Binder design against a Lactobacillaceae transposase zinc-ribbon domain-containing protein

Target sequence: MKLIEDYPKLNIKRLELSKYYQPSSVTWHDKSIAIATTSPNYGGVRHWLVCPVCQQRRTALYYVSHSVTCRQCGNLYYTYQDNKANRDIICKALALDIQLNKQLRAINPVECNILPPNYIGYINVSKPKGMHWTTYERKLGKVHQLIDELSTILGVYKRLRKQHGNEIAKQLDKAQGRIYTA

Starting binder, a 71-residue minibinder: HRLSEREKERAWARAYGRIEYRLHEAIDRVLAEAERRGLDTSDLGVVGAYYAALRQFVRDLERARREIDRA

In silico complex, binder last:
Amino acid sequence: MKLIEDYPKLNIKRLELSKYYQPSSVTWHDKSIAIATTSPNYGGVRHWLVCPVCQQRRTALYYVSHSVTCRQCGNLYYTYQDNKANRDIICKALALDIQLNKQLRAINPVECNILPPNYIGYINVSKPKGMHWTTYERKLGKVHQLIDELSTILGVYKRLRKQHGNEIAKQLDKAQGRIYTA
Amino acid sequence: HRLSEREKERAWARAYGRIEYRLHEAIDRVLAEAERRGLDTSDLGVVGAYYAALRQFVRDLERARREIDRA
């Protein structure tokens, strides 16, 4: 698996283009890269790098095995896709998702059919008619435990993303090629 | 069908990569919004948005599997 963070990146922002400085191409790693310009409805201009392989407008290109490509043409993946710890965290989160969905439906299946529990930011169910309040509160306590576990996993994910991103940024700063304008 | 089993395996690996990338973008958006609002990962709205992103990821994987199996 080719990881995106292992390859030098050219982002369009790095060129600092404007209406006063917009070359038709740049040279990066001895490859000529076209710059495309589009005009939004409200005036101004937007600049793009043109992928030499697929000719699509992109915000970033990468230096992959002596070629300049976009992420898709280079078959590049994010580092978290290859990291065992990230895979384990995603698997744990999916297991909790299954358990949480199951518990919410066990409490109030009618409400879950009308408003699915994973509907944007809504992970709760009302007490169904006929269920005793103490029974509902006990079952909802289990739901709250699963929510706490998801919160913990999200916190671990956040920490791993920050740690990993800092290390990759250091390596890319060392490996970036020089940019020459035409 | 026009795809071999090996071609379906490669198509699945690419689809999985795209779908997992979208999940990480969605989680990053959840975390960025939480930070902007001064909320941490214990906020019920933040956890709810995370849960919604996980459900969308599962739906995307199921759709991609069906589409590739038909190819």

The site is mostly helical. One stretch of the target presents Ile90, Ala93, Leu94, Asp97 and Leu100, another runs from Ile147 through Ser151, Leu154 and Tyr157 to Arg161, and a nearby loop carries Ile123. The binder meets this surface with two helices and the loop between them. Every structure here is computed, so all that is said about binding is prediction rather than measurement.

Each step alters the parent sequence, meaning the best design so far, and is judged against it.

1. V47Y changes a valine in the binder's second helix that rests against the target's Ile147 and Ser151. For this variant, predicted affinity falls relative to the parent sequence. No reliable bound arrangement emerges, so the new contacts are unknown. A plausible reading is that tyrosine is too large for the space valine fills. The change is dropped.

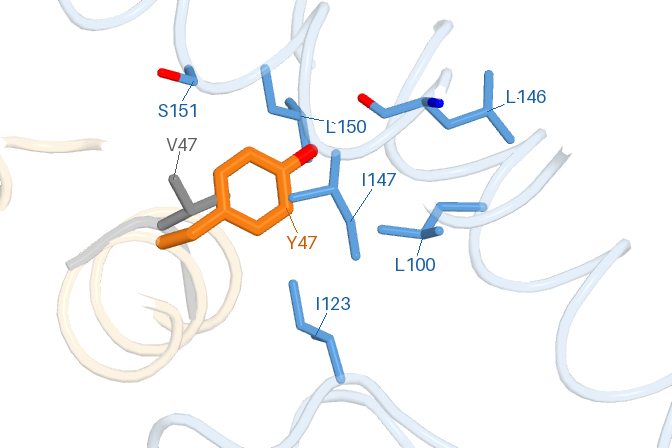
V47Y near the target's Ile123, Ile147 and Ser151, with the old side chain gray, the new one orange and target residues blue. In every panel, a dashed line is a polar contact in that particular model; the discussion ignores those that don't recur across predictions.

2. V47G removes the same side chain, which lies on the target's Ile147 and Ser151. On a quick pass, the prediction is that it hurts binding. Again the complex cannot be placed with confidence. Glycine offers nothing to pack with and tends to loosen helices, so this position probably needs a side chain of modest size. Val47 stays.

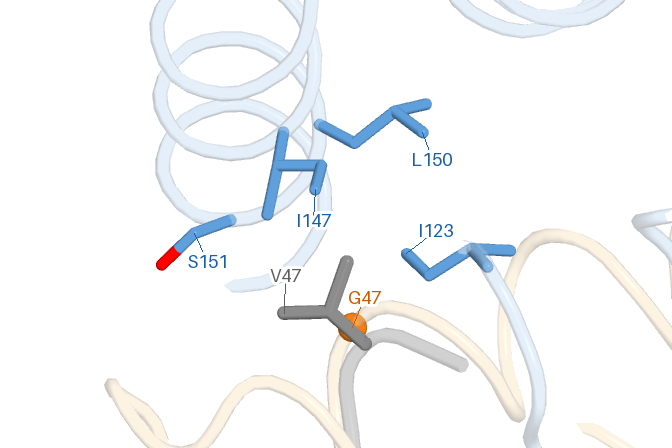
V47G beside the target's Ile123, Ile147, Leu150 and Ser151.

3. L31A shortens a leucine in the binder's first helix that touches the target's Leu154, Tyr157 and Lys158. With L31A, the binder's computed affinity falls. The variant has no dependable docked structure, but alanine is probably too short to cover this patch, which includes the nonpolar stem of the lysine. Leu31 is kept.

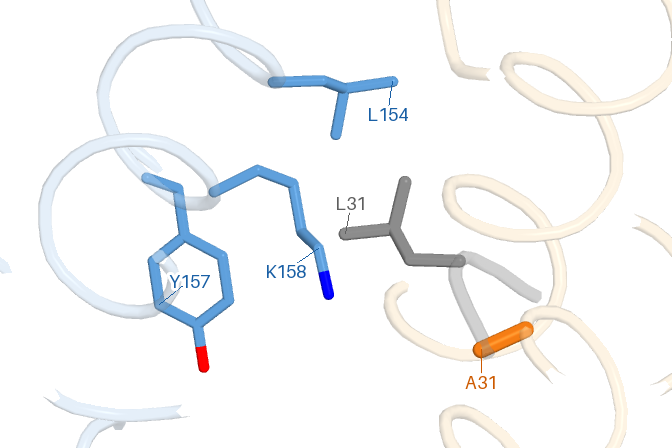
L31A with the target's Leu154, Tyr157 and Lys158.

4. Y50F takes the hydroxyl off a second-helix tyrosine that lies against the target's Leu150 and Leu154. Relative to the parent sequence, it is predicted to favor complex formation strongly. Phe50 keeps both contacts and adds the target's Ala93 and Ile153. Elsewhere, binder Leu23 now meets target Ile90, and binder Arg55 meets target Asn101. Burying a hydroxyl without a hydrogen-bond partner is costly, so the plain ring probably sits better among these nonpolar residues. This variant becomes the parent sequence.

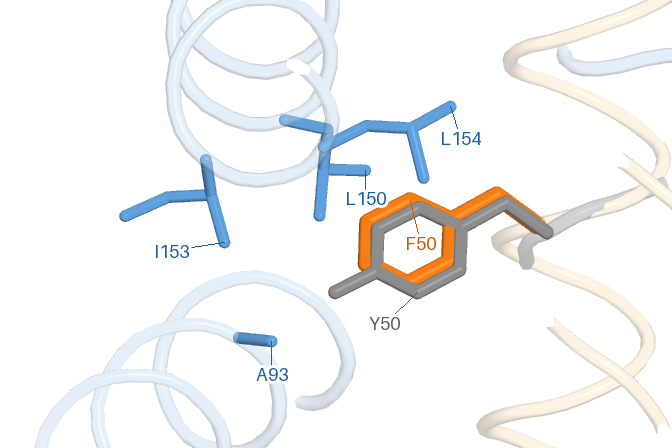
Y50F among the target's Ala93, Leu150, Ile153 and Leu154.

5. S42R and F50L come together. Ser42, in the binder's loop, only grazes the target's Ser151, while Phe50 contacts the target's Ala93, Leu150, Ile153 and Leu154. For this pair, predicted affinity falls steeply. No trustworthy complex is obtained. Leucine may fill the ring's space poorly, or arginine may disturb the loop, but the two effects cannot be separated. Neither change is kept.

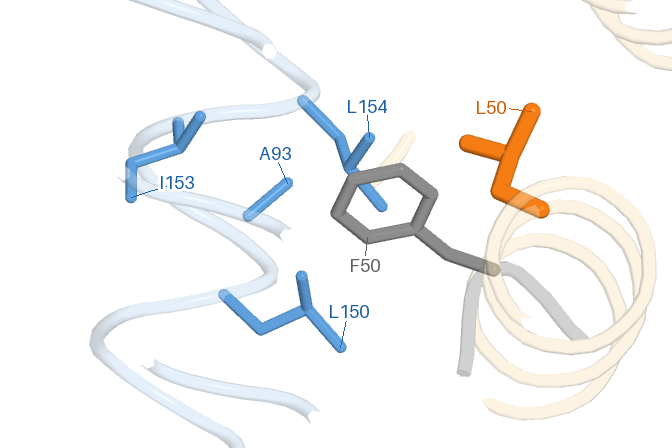
F50L with the target's Ala93, Leu150, Ile153 and Leu154.

6. E5P replaces a first-helix glutamate with no lasting target contact, and Y51V replaces a second-helix tyrosine lying across the target's Asp97, Leu100, Leu104 and Ile123. A first look at the prediction suggests the pair helps binding. Pro5 stays clear of the target, and Val51 touches only its Ile123. Binder Arg55 gains hydrogen bonds to target Asn101 and the Tyr122 backbone, and the backbone of binder Ser42 bonds to target Ser151. Some packing is lost, including that of binder Phe50 on target Leu150 and Ile153. The smaller valine may let the helix settle differently, although a contribution from the proline cannot be excluded. Both changes join the parent sequence.

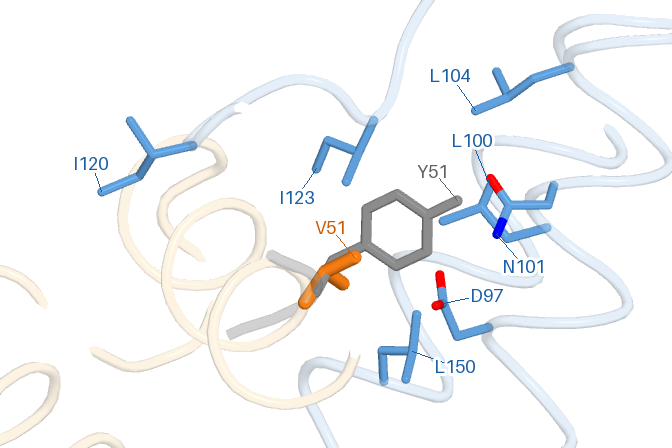
Y51V near the target's Asp97, Leu100, Leu104 and Ile123.

7. L23F and L44F enlarge two binder leucines, which touch the target's Ile90 and Ile147 respectively. With both, modelled affinity falls sharply. Each ring keeps the old contact, and Phe44 also reaches the target's His144. However, the binder shifts: it gains contacts at target Ile120 and Gly121, while its Val47 and Val51 leave target Ile123 and its Thr41 loses a hydrogen bond to target Ser151. One or both rings may be too bulky for the earlier fit. Both leucines stay.

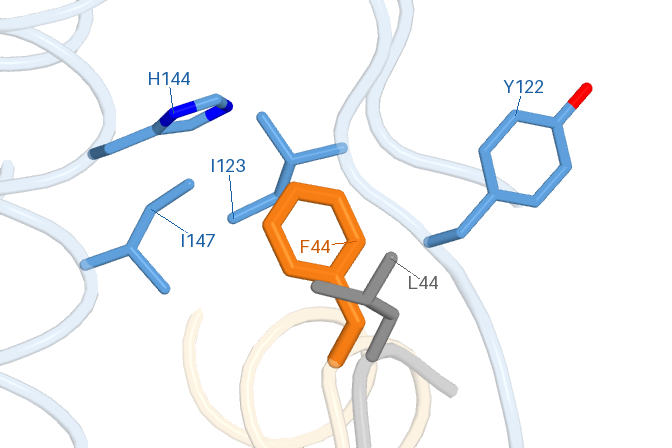
L44F near the target's Tyr122, Ile123, His144 and Ile147.

8. S42V changes the binder serine whose backbone hydrogen-bonds to the target's Ser151, and A49E changes a second-helix alanine with no regular target contact. In the prediction, the pair leaves complex formation essentially unaffected. Val42 only brushes the target serine, and Glu49 finds no steady partner. This suggests that neither the original side chains nor that backbone bond is essential. The parent sequence is unchanged.

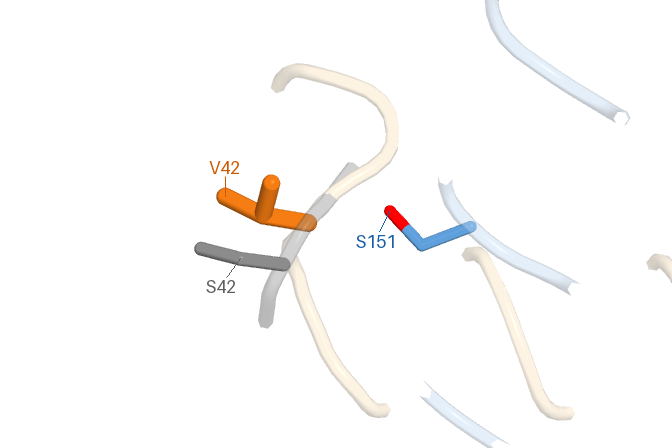
S42V next to the target's Ser151.

9. T41L and G48L are made together. Binder Thr41 hydrogen-bonds to the target's Ser151 through both backbone and side chain, and lies against its Leu154 and Gly155. Binder Gly48 sits just at the edge of the target's Gly121 and Ile123. For this variant, computed affinity falls a long way. Leu41 keeps the backbone bond and the Leu154 contact, but has no hydroxyl for the other bond. Leu48 reaches target Leu115 and Ile123, and the binder moves, breaking contacts made by its Leu23, Leu31 and Val47. The lost hydroxyl, crowding at position 48, or both could be responsible. Both changes are discarded.

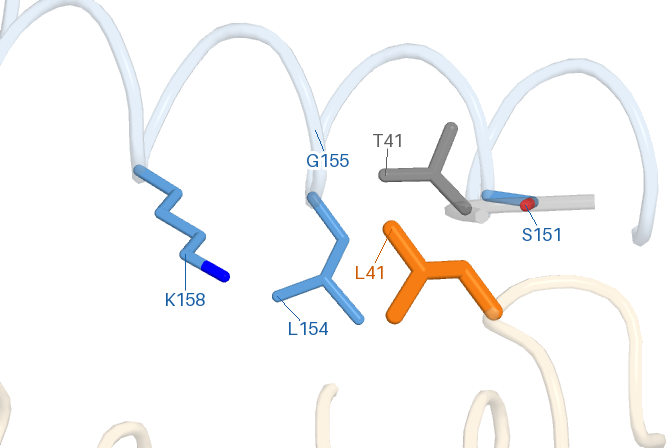
T41L with the target's Ser151, Leu154, Gly155 and Lys158.

10. L54D and R59L alter the binder's second helix, where Leu54 nestles against the target's Ile90, Ala93 and Leu94 and Arg59 has no consistent target contact. The quick reading is that the pair badly hurts predicted binding. No convincing bound structure results. Placing a carboxylate against a nonpolar patch is the likelier cause, though L54D is not tested alone. The parent sequence stands.

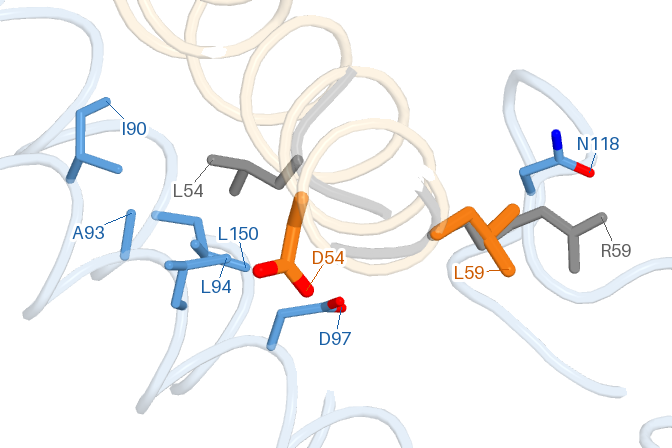
L54D and R59L, shown with target residues including Ile90, Ala93 and Leu94.

11. E20Y replaces a binder glutamate that forms a salt bridge with the target's Arg87, and F50M replaces the ring lying on the target's Ala93 and Leu154. With these changes, expected affinity drops greatly. The binder docks in a different way, with Tyr20 on target Thr79 and Met50 on target Leu154 and Tyr157. Losing the charge pair or trading a rigid ring for a flexible chain could each explain this. Neither is carried forward.

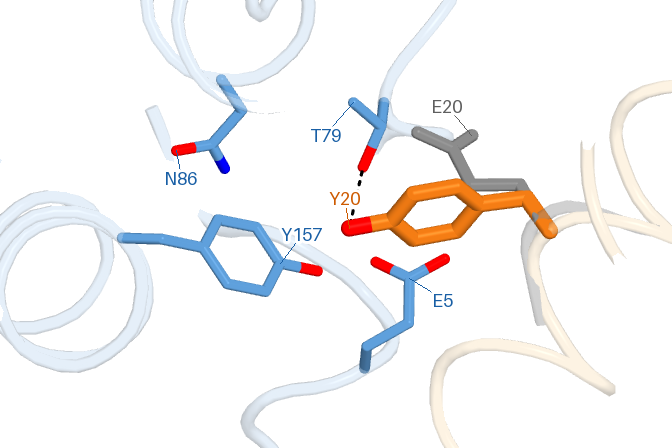
E20Y with the target's Glu5, Thr79, Asn86 and Tyr157.

12. V51F changes the binder valine that touches the target's Ile123, and Q56T changes a binder glutamine with no persistent target contact. Relative to the parent sequence, the pair is predicted to disfavor complex formation strongly. Thr56 has no steady partner, whereas Phe51 reaches the target's Asp97, Leu100, Ile123 and Leu150. The binder shifts, and its Val47, Ala52 and Arg55 lose packing on target Ile123, Ile120 and Asp97 respectively. As with the earlier tyrosine, a ring here may gain contacts at its neighbors' expense, though threonine's poorer fit to helices could also matter. Both changes are dropped.

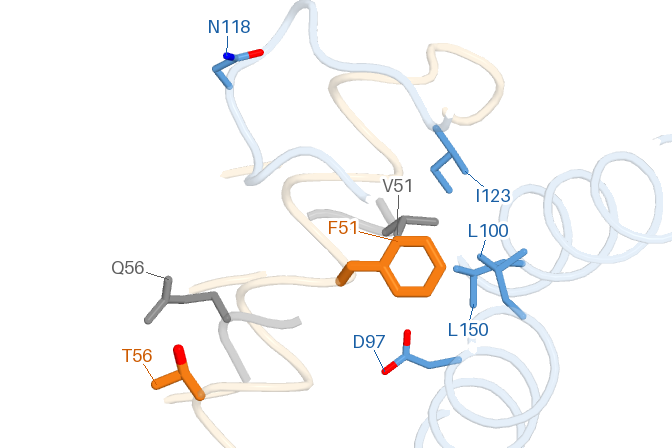
V51F and Q56T, shown with the target's Asp97, Leu100, Ile123 and Leu150.

13. I27V trims a first-helix isoleucine resting on the target's Tyr157, and A49G trims the binder alanine that makes no regular contact. For this variant, predicted affinity stays about level. Val27 still meets the tyrosine, Gly49 remains unengaged, and binder Phe50 regains target Ile153. A slightly smaller nonpolar residue appears sufficient at position 27. The parent sequence is retained.

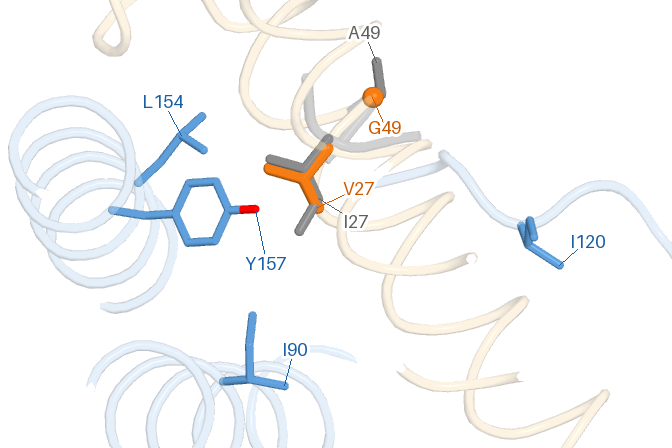
I27V and A49G, shown with the target's Ile90, Ile120, Leu154 and Tyr157.

14. Y21L replaces a first-helix tyrosine that touches the target's Met1. At a glance, the change looks neutral for predicted binding. Leu21 gives up that contact and merely skims the target's Gln81, which suggests that the ring contributes little. The change is not adopted.

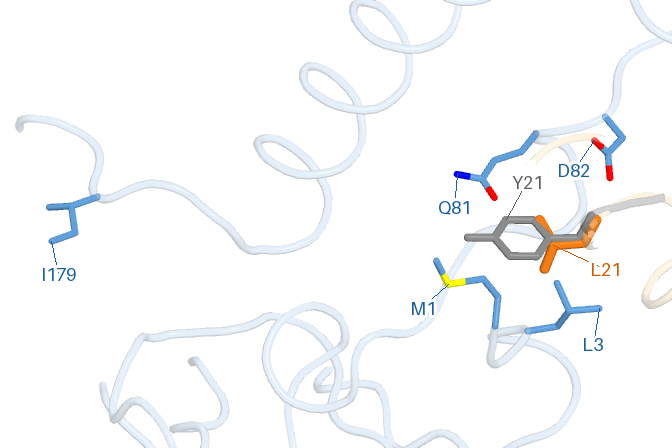
Y21L near the target's Met1, Leu3 and Gln81.

15. I27E puts a charge in place of the binder isoleucine lying on the target's Tyr157. With I27E, computed affinity falls heavily. Glu27 forms a salt bridge with the target's Arg161, but the binder slides, and its Leu23, His24 and Leu31 lose packing on target Ile90, Tyr157 and Leu154 respectively. Since valine is tolerated, the position probably needs nonpolar character that a salt bridge cannot replace. Ile27 stays.

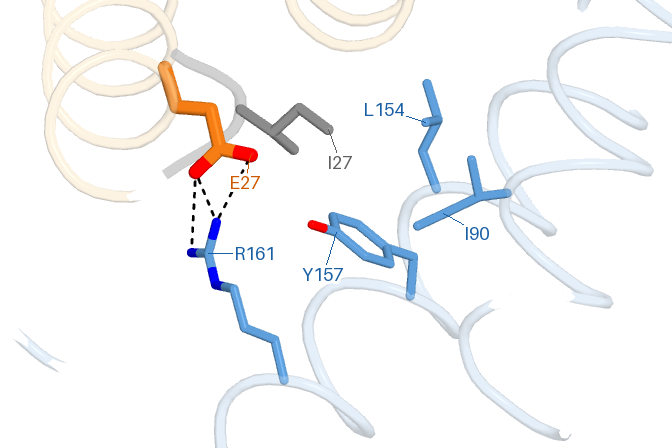
I27E with the target's Ile90, Leu154, Tyr157 and Arg161.

The best design is the one from step 6, carrying E5P, Y50F and Y51V. It is predicted to bind far better than the starting binder, and its interface is modelled with confidence.

Final sequence: HRLSPREKERAWARAYGRIEYRLHEAIDRVLAEAERRGLDTSDLGVVGAFVAALRQFVRDLERARREIDRA

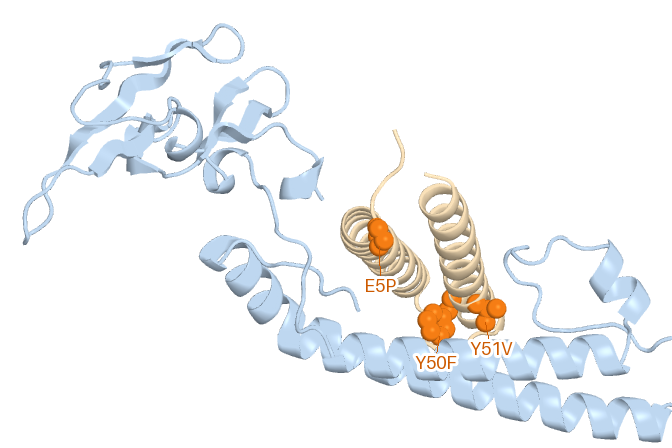
The whole final complex, with the target pale blue, the binder pale orange and side chains that differ from the start as orange spheres.

The predictions favor a nonpolar core with closely matched side-chain sizes. The clearest gain is phenylalanine at binder position 50, against the target's Ala93 and Leu154. Single changes also support a compact valine at binder position 47, by target Ile147, and leucine at 31 and an aliphatic residue at 27, by target Tyr157. Paired changes point, less directly, to valine at binder position 51 on target Ile123 and leucine at 54 on target Ile90, Ala93 and Leu94.

Around that core, the favored model pairs binder Thr41 with target Ser151, and binder Glu20, Asp28 and Arg55 with target Arg87, Arg161 and Asp97 respectively, though none of these is tested alone. Binder positions 21 and 49 appear tolerant. The predictions argue against charge in the nonpolar patches, a hydroxyl on the ring at 50, and stripping back the side chains at 31 or 47. They also argue against tyrosine at 47 and, more tentatively, extra bulk at 23, 44, 48 and 51, where the variants tried displace the binder and break existing contacts.